Side-chain replacements in a nanobody against a HEPN domain-containing protein

The target was a HEPN domain-containing protein from Bacteroidales.

Target sequence: MRQENGSVRKLRELLDDKIAAVESVMRKGLESASTDYCRFFEWKAAYLYKGELLRGHYRLLRNKVGRTDDVEDLKRYFGDIARYHKERLASGRPAGSGAHPMADTCHALSLECSRQVLKDCLEFSRLLSIGQPEQDVKEENGQPVKHRTNGLKR

Starting nanobody, numbered sequentially along the chain: QVQLVESGGGLVQAGGSLRLSCAASGRTSIIRAMGWFRQAQGKEREFVATINFSDDITYYTNSVKGRFTISRDDATNTVYLQMNSLKPEDTAIYYCAAIGLDPNLNVDDESSYAYWGQGTQVTVSS

A model of the two together, with the target as the first chain:
């Protein structure tokens, strides 16, 4: 059994919890689609669209966090992601007009996801900073690499 | 902001193998998926294979399944396409492509890919 950095392990657990929460909400929303499509479209479809986007972002982050215990690499990674979303939110770029009937709505929902991911990445960086060297807790073992996760999946 | 550089192309006899590499540089943290398209002379560019960085799931066009394998090395931001049992119809310019943090992505849809390499020629002689 390979030792994990305590802060990185906690972050993996947090991301697993966030993914599970999004998937649970999406599953419940999808159950309603077959019974009243108009109400589903009015009240559920938008948050399912956001859920799909957010799940994709969390899975990307989780994949990166699962591959390394290097705290400084992870902090740089989250900083880069946060900067991307901060820039996207600041651009003021109008929605893609006329691409399809839902283009403006989809764009607005994607910006909501950008706000959430930006907030999360800043929080993740803070969590990793709390685990920095001056902190001496039970699991202060910042060891070299755990086993590699095999990335070859269908 | 993201640069993709292909390598590993060349001339090979039918039944042979080649391994293509695509090294990503620049702001590589924003890449969600990387893959390969190919364009034979006189034809439209077509999807070959992609790996999704969020779950490591791989996707292949039907004509290459079982013969081609896509893989990645996260440490070097490099994606590989191992091409086995090559056929003359695999002859094409192979382009590396990457999907950024764009919210609407379909891995087999060329329009989802924001970053493209210059291409590398693969020629399979019979």
């Amino acid at each position: 059994m390979r030792q994990e950095n305590g802060s990185v392990r906690k972050l993996r657990e947090l991301l697993d919890d966030k993914i599970a929460a999004v998937e649970s909400v999406m599953r419940k929303g999808l159950e309603s689609a077959s019974t009243d499509y108009c109400r589903f479209f009015e009240w559920k479809a938008a948050y399912l669209y956001k859920g799909e986007l957010l799940r994709g972002h969390y899975r990307l982050l989780r994949n990166k966090v699962g591959r390394t215990d290097d705290v400084e690499d992870l902090k740089r990674y989250f900083g880069d992601i946060a900067r991307y979303h901060k820039e996207r939110l600041a651009s003021g770029r109008p929605a893609g007009s006329g691409a399809h009937p839902m283009a403006d709505t989809c764009h607005a929902l994607s910006l909501e996801c950008s706000r959430q991911v930006l907030k999360d990445c800043l929080e993740f960086s803070r969590l990793l900073s709390i685990g920095q060297p001056e902190q001496d807790v039970k699991e202060e073992n910042g060891q070299p690499v755990k086993h590699r996760t095999n990335g070859l999946k269908r | 902001q993201v640069q993709l550089v292909e390598s590993g192309g060349g001339l090979v006899q039918a039944g042979g193998s080649l391994r293509l590499s695509c090294a990503a540089s620049g702001r590589t943290s924003i890449i969600r998926a990387m893959g390969w398209f190919r364009q034979a002379q006189g034809k439209e560019r077509e999807f070959v294979a992609t790996i999704n960085f969020s779950d490591d799931i791989t996707y292949y066009t039907n004509s290459v399944k079982g013969r081609f394998t896509i893989s990645r090395d996260d440490a070097t931001n490099t994606v590989y396409l191992q091409m086995n049992s090559l056929k003359p119809e695999d002859t094409a310019i192979y382009y590396c492509a990457a999907i950024g943090l764009d919210p609407n992505l379909n891995v087999d849809d060329e329009s989802s890919y924001a970053y493209w390499g210059q291409g590398t020629q693969v020629t399979v002689s019979s």

All structures and binding outcomes here were predicted by computation, and none was measured.

1. Thr58→Gln was computed to be essentially neutral. Neither the old nor the new side chain at this CDR2 position made a lasting contact with the target, which probably explains the indifference. The starting design remained the incumbent, the best design so far.

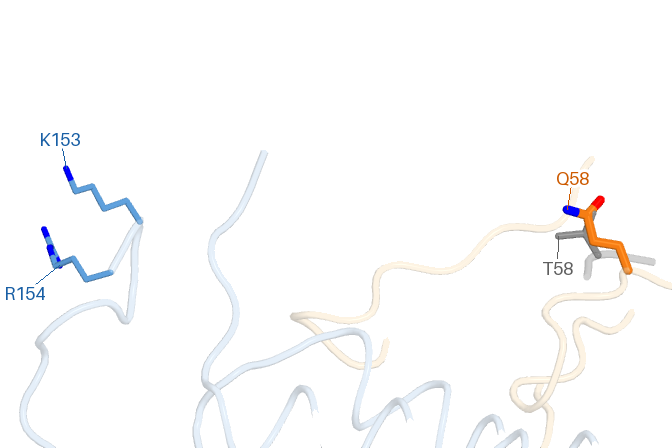
Thr58→Gln with target Lys153 and Arg154, showing the old side chain in gray, the new one in orange and target residues in blue, as in all close-ups. Here and below, any dashes link polar atoms that lie close in one sampled model; a bond that most other predictions lack is treated as absent in the text.

2. Ala33→Gly was expected to enhance affinity. Neither residue at this CDR1 position engaged the target, so the effect was probably indirect, perhaps through glycine's freer backbone. Binder Arg27 gained packing and a salt bridge with target Asp80, and the binder's Phe53 backbone gained a hydrogen bond to target Asn63. Binder Ser29 stopped packing on Asp80, and binder Asp56 lost its salt bridge to target Arg67. This candidate became the incumbent.

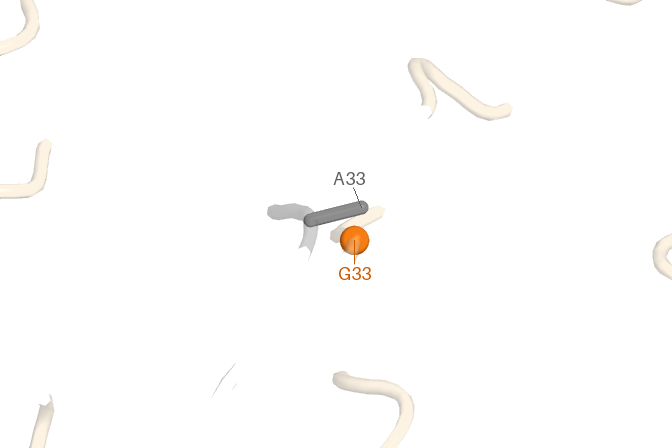
Ala33→Gly, with no target residue near enough to draw.

3. Ser29→Ile/Arg32→Tyr/Leu101→Val was computed to be strongly unfavorable. In the incumbent, Ser29 in CDR1 had hydrogen-bonded to target Asp80, Arg32 had rested on target Leu60, and Leu101 in CDR3 had packed against target Ile81 and Tyr84. The candidate could not be placed reliably, leaving its contacts unknown and no single replacement to blame.

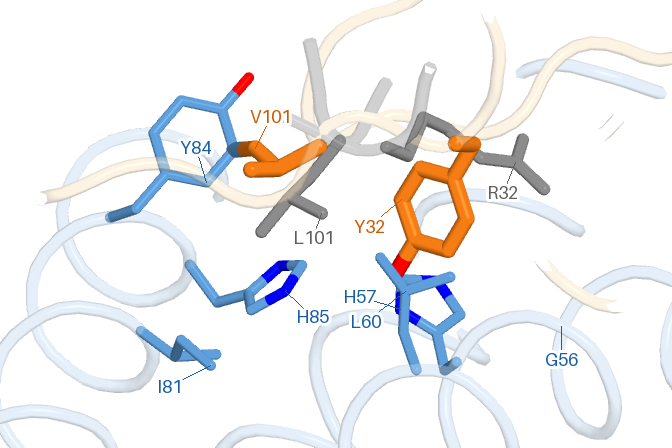
Leu101→Val and Arg32→Tyr with target Gly56, His57, Leu60, Ile81, Tyr84 and His85.

4. For Ser29→Tyr/Asp102→Gln/Pro103→Lys, the predicted effect was negative. Tyr29 lay against target Tyr77, Asp80 and Ile81 without serine's hydrogen bond, the binder shifted, and its Arg27 lost hold of Asp80. In CDR3, neutral Gln102 hydrogen-bonded to target Tyr84 and Arg88 but could not keep aspartate's salt bridge to Arg88. Lys103 gave up proline's packing on target Leu53 and Ser110. The incumbent stayed.

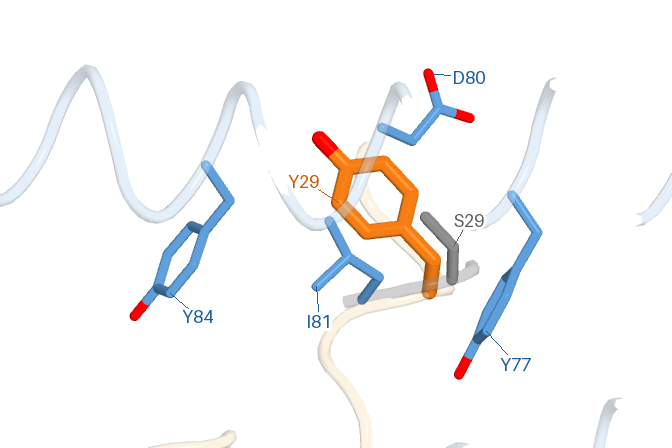
Ser29→Tyr with target Tyr77, Asp80, Ile81 and Tyr84.

5. Phe53→Trp/Pro103→Tyr was expected to reduce affinity and was set aside. Trp53 in CDR2 only grazed target Leu60 and Asn63, without the former backbone hydrogen bond, while Tyr103 found no stable partner. Binder Arg27 also lost its salt bridge to target Asp80. The larger rings may have fitted poorly.

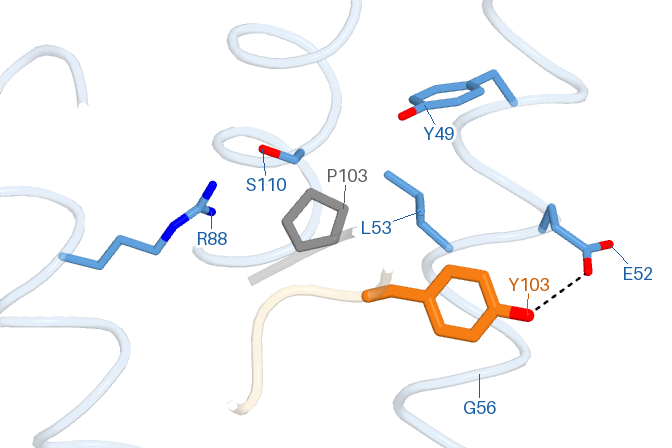
Pro103→Tyr with target Tyr49, Glu52, Leu53, Gly56, Arg88 and Ser110.

6. Leu101→Val/Leu105→Phe had a strongly negative predicted effect, and the incumbent stood. The CDR3 leucines had packed on the target, Leu101 against Ile81 and Tyr84 and Leu105 against Tyr49. Both replacements were hydrophobic, suggesting that shape mattered as well, but no trustworthy binding arrangement emerged to confirm this.

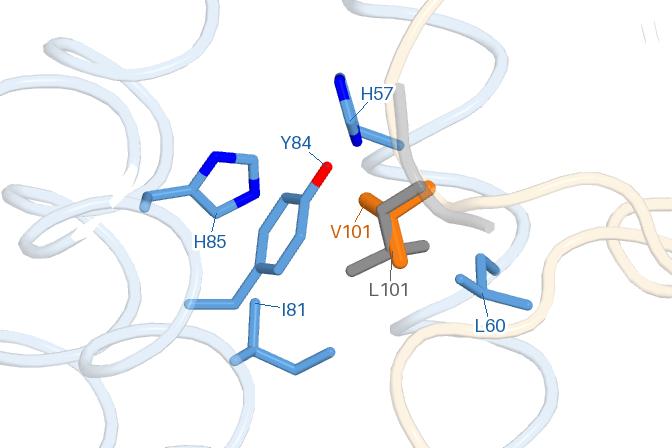
Leu101→Val with target His57, Leu60, Ile81, Tyr84 and His85.

7. Ile30→Arg/Ser54→Glu/Leu101→Lys was expected to reduce affinity sharply and was dropped. Binder Ile30 and Leu101 had both packed on target Tyr84, and Ser54 had sat against target Gly56, Arg59 and Leu60. Burying charged groups at such contacts costs them their surrounding water, a plausible explanation, although the modelled complex was too uncertain to interpret.

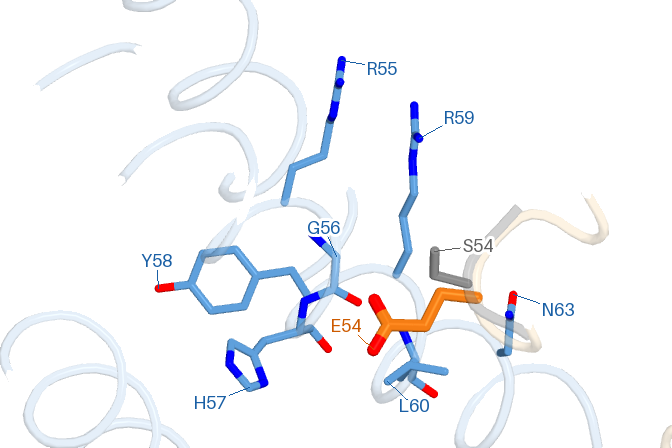
Ser54→Glu, laid onto the earlier design's pose, with target Gly56, Arg59, Leu60 and Asn63.

8. Phe53→Arg/Pro103→Val was computed to be highly unfavorable. Arg53 packed on target Leu60 but lost the backbone hydrogen bond to target Asn63 and brought a positive charge near target Arg67, probably causing repulsion. Val103 only brushed target Leu53, where proline had packed. The incumbent was kept.

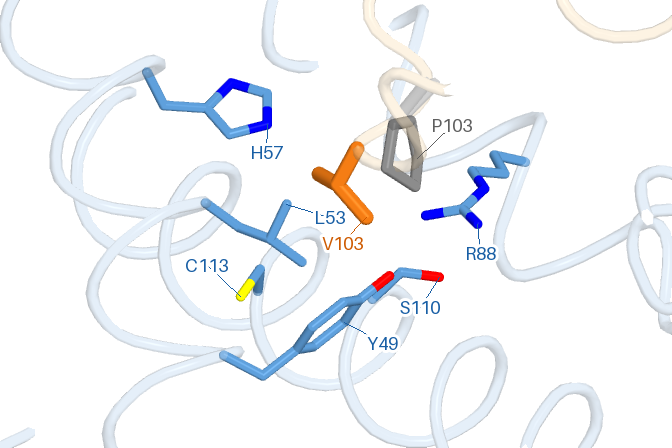
Pro103→Val with target Tyr49, Leu53, His57 and Ser110.

9. The predicted effect of Ser29→Asp/Phe53→Met/Ser54→Asp was strongly negative. In a shifted complex, Asp29 paired with target Lys64 instead of bonding to target Asp80, whose like charge may have repelled it. Binder Arg27 lost its backbone bond and packing with Asp80, Met53 made no lasting contact, and Asp54 packed only on target Arg59. The incumbent remained.

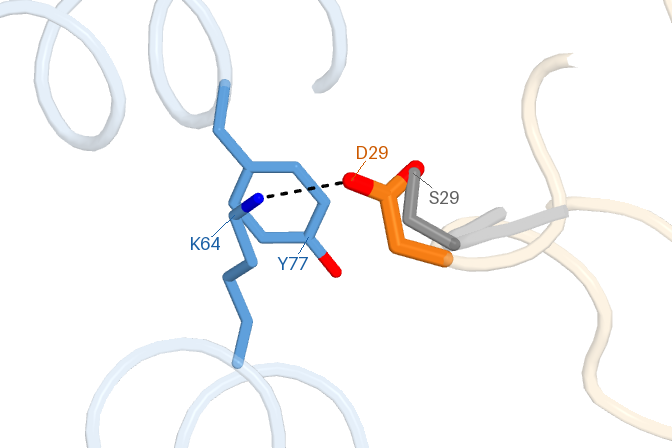
Ser29→Asp, with the old binder laid onto the new pose, beside target Lys64 and Tyr77.

10. Gly100→Ala/Asn106→His was computed to be favorable. In CDR3, Gly100 had scarcely reached target Tyr84, whereas alanine's methyl group let the residue pack against it. Position 106 had no persistent target contact before or after. The added packing was the likelier cause, though neither replacement was tried alone. Both entered the new incumbent.

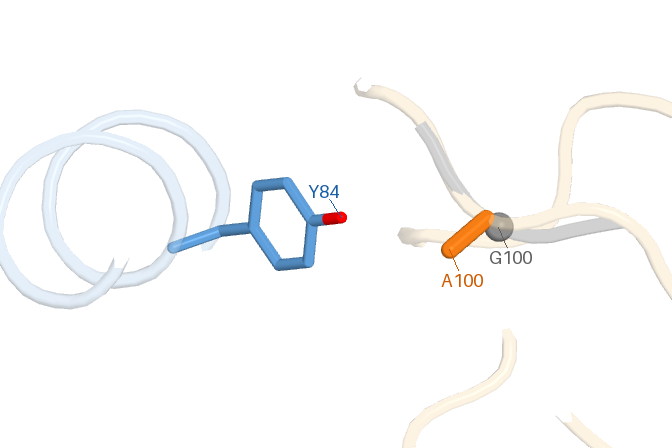
Gly100→Ala with target Tyr84.

11. Leu101→Phe/Asn104→Arg was expected to reduce affinity greatly and was not retained. Phe101 reached target His57, His85 and Val117 and kept Tyr84, but left Ile81; position 104 stayed unengaged. Hydrogen bonds disappeared from binder Ser29 to target Asp80, and from the binder's Phe53 and Asp102 backbones to target Asn63 and Tyr84, respectively. The ring may have been too bulky to let the other contacts settle.

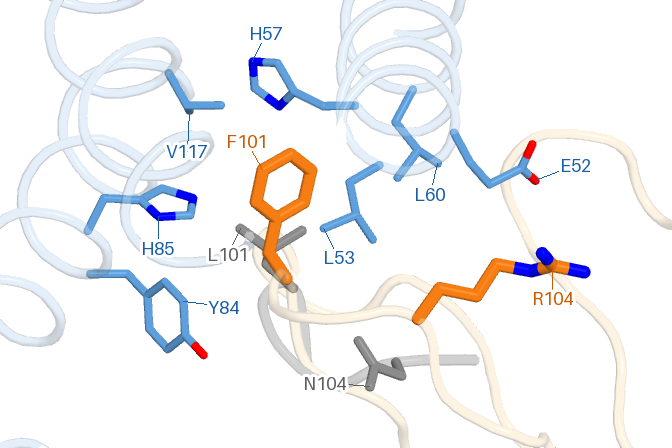
Leu101→Phe and Asn104→Arg with target His57, Leu60, Tyr84, His85 and Val117.

12. Ser29→Phe was computed to be unfavorable, so the incumbent stayed. The ring packed on target Tyr77, Asp80 and Ile81 but had no hydroxyl to bond with Asp80. Binder Arg27 also lost its hydrogen bond, packing and salt bridge there. This lone replacement suggested that the polar network was worth more than extra packing.

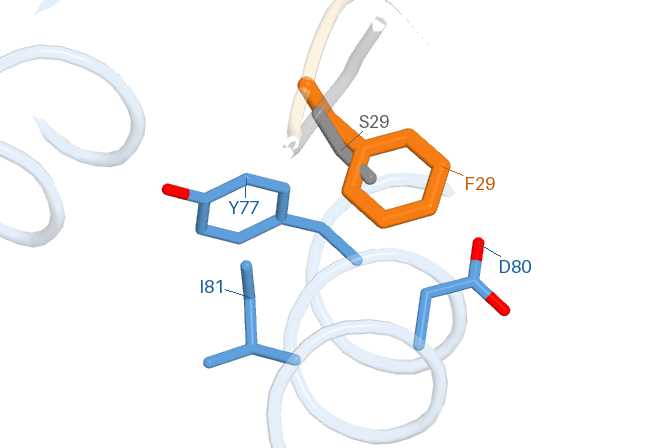
Ser29→Phe with target Tyr77, Asp80 and Ile81.

13. Arg27→Met/Leu101→Ile had a negative predicted effect. Uncharged Met27 in CDR1 still packed on target Asp80 but forfeited the bond to its backbone and the salt bridges to target Asp80 and Glu87. Ile101 added packing on target Leu60 and His85 and a backbone bond to His57, while binder Asp102 lost its backbone bond to target Tyr84. The missing charge was a plausible cause. Neither replacement was kept.

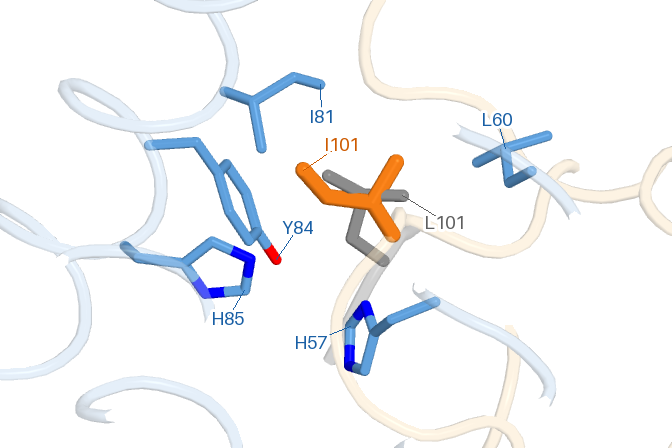
Leu101→Ile with target His57, Leu60, Ile81, Tyr84 and His85.

14. Ser29→Tyr, now alone, was expected to reduce affinity. Tyrosine packed on target Tyr77 and Asp80, but its hydroxyl, much farther from the backbone than serine's, did not reproduce the hydrogen bond. The binder shifted, gaining Leu105 packing on target Tyr49 while its Arg27 again parted from Asp80. The incumbent held.

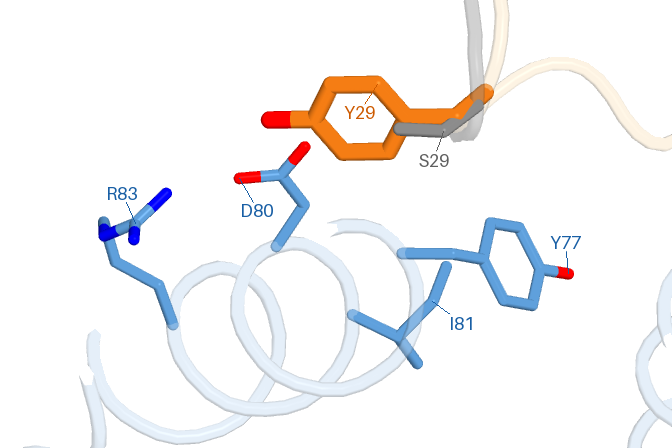
Ser29→Tyr with target Tyr77, Asp80, Ile81 and Arg83.

15. Asn104→Gly was predicted to leave affinity about unchanged. This CDR3 position made no sustained target contact with either residue. Neighboring binder Leu105 gained packing on target Tyr49, but the candidate did not displace the incumbent.

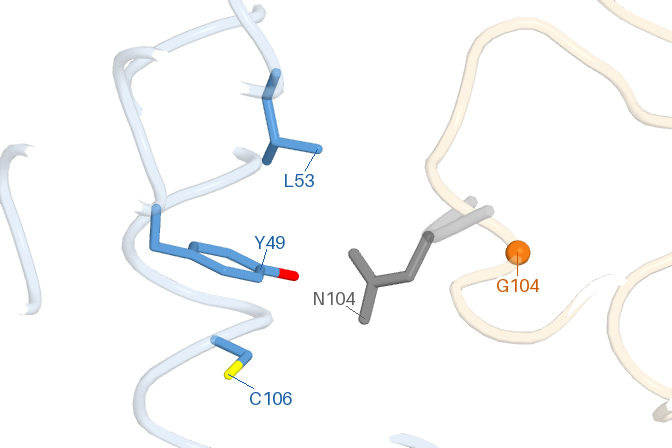
Asn104→Gly with target Tyr49, Leu53 and Cys106.

16. For Arg32→Tyr/Ile57→Ser/Ala114→Lys, the predicted effect was positive. Arg32 had by now only skimmed the target, whereas Tyr32 packed on target Gly56, whose lack of a side chain leaves room for a ring. Lys114 in CDR3, unlike alanine, hydrogen-bonded to target Tyr84, despite lying near positive target Arg93. Position 57 in CDR2 remained unengaged. Binder Leu101 gained a backbone bond to target His57 and binder Leu105 packed on target Tyr49, while binder Asp102 lost its backbone bond to Tyr84. The replacements could not be credited separately, and all entered the new incumbent.

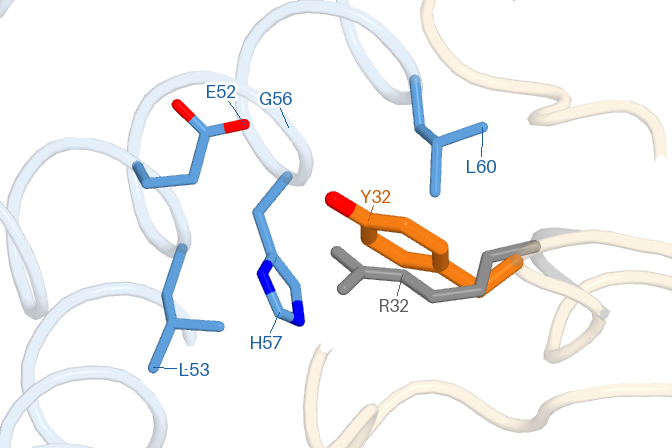
Arg32→Tyr with target Glu52, Leu53, Gly56, His57 and Leu60.

17. Ser29→Asp/Ser54→Thr was computed to be strongly unfavorable. The binder shifted, and Asp29 again paired with target Lys64 as binder Arg27 lost its backbone bond and packing with target Asp80. Thr54 packed on target Arg59, giving up serine's contact with Gly56 and backbone bond to Asn63. New contacts from binder Tyr32 to target His57 apparently did not compensate, and the incumbent stayed.

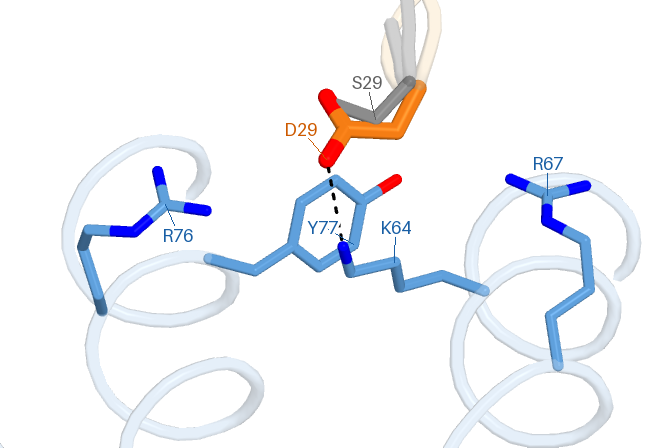
Ser29→Asp, with the old binder laid onto the new pose, beside target Lys64, Arg67, Arg76 and Tyr77.

The best design was candidate 16, carrying Arg32→Tyr/Ala33→Gly/Ile57→Ser/Gly100→Ala/Asn106→His/Ala114→Lys. It was predicted to bind far better than the start, with a confidently modelled interface.

Final sequence: QVQLVESGGGLVQAGGSLRLSCAASGRTSIIYGMGWFRQAQGKEREFVATINFSDDSTYYTNSVKGRFTISRDDATNTVYLQMNSLKPEDTAIYYCAAIALDPNLHVDDESSYKYWGQGTQVTVSS

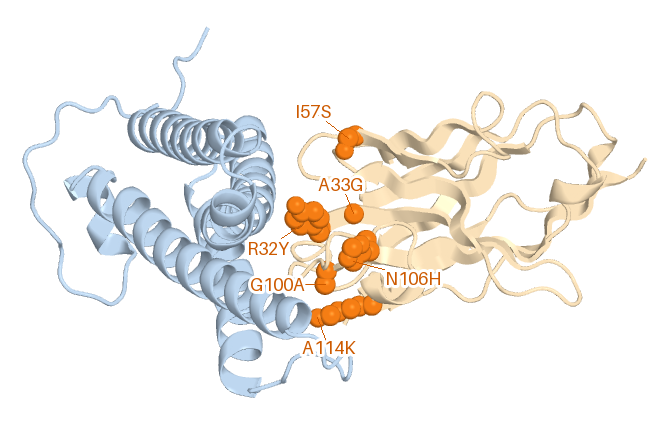
The final complex, with the target in pale blue, the binder in pale orange and side chains differing from the start as orange spheres.

For this helical target surface, the predictions favor a binder that surrounds target Tyr84, with packing from Arg27, Ile30, Ala100 and Leu101 and hydrogen bonds from Asp102 and Lys114. They favor matched charges: binder Arg27 with target Asp80 and Glu87, binder Asp102 with target Arg88, and binder Asp55 with target Arg59. Small, polar Ser29 suits target Asp80, while binder Phe53 and Ser54 offer their backbones to target Asn63. Binder Tyr32 covers target Gly56, and binder Leu105 packs on target Tyr49, Glu52 and Leu53.

The clearest thing to avoid is an aromatic ring at binder position 29, and aspartate there also accompanied large predicted losses. Every candidate altering binder Arg27, Phe53, Ser54, Leu101 or Pro103 fared worse too, although always with other replacements present. Overall, the predictions favor preserving the established polar contacts and adding packing or hydrogen bonds at positions that previously contributed little.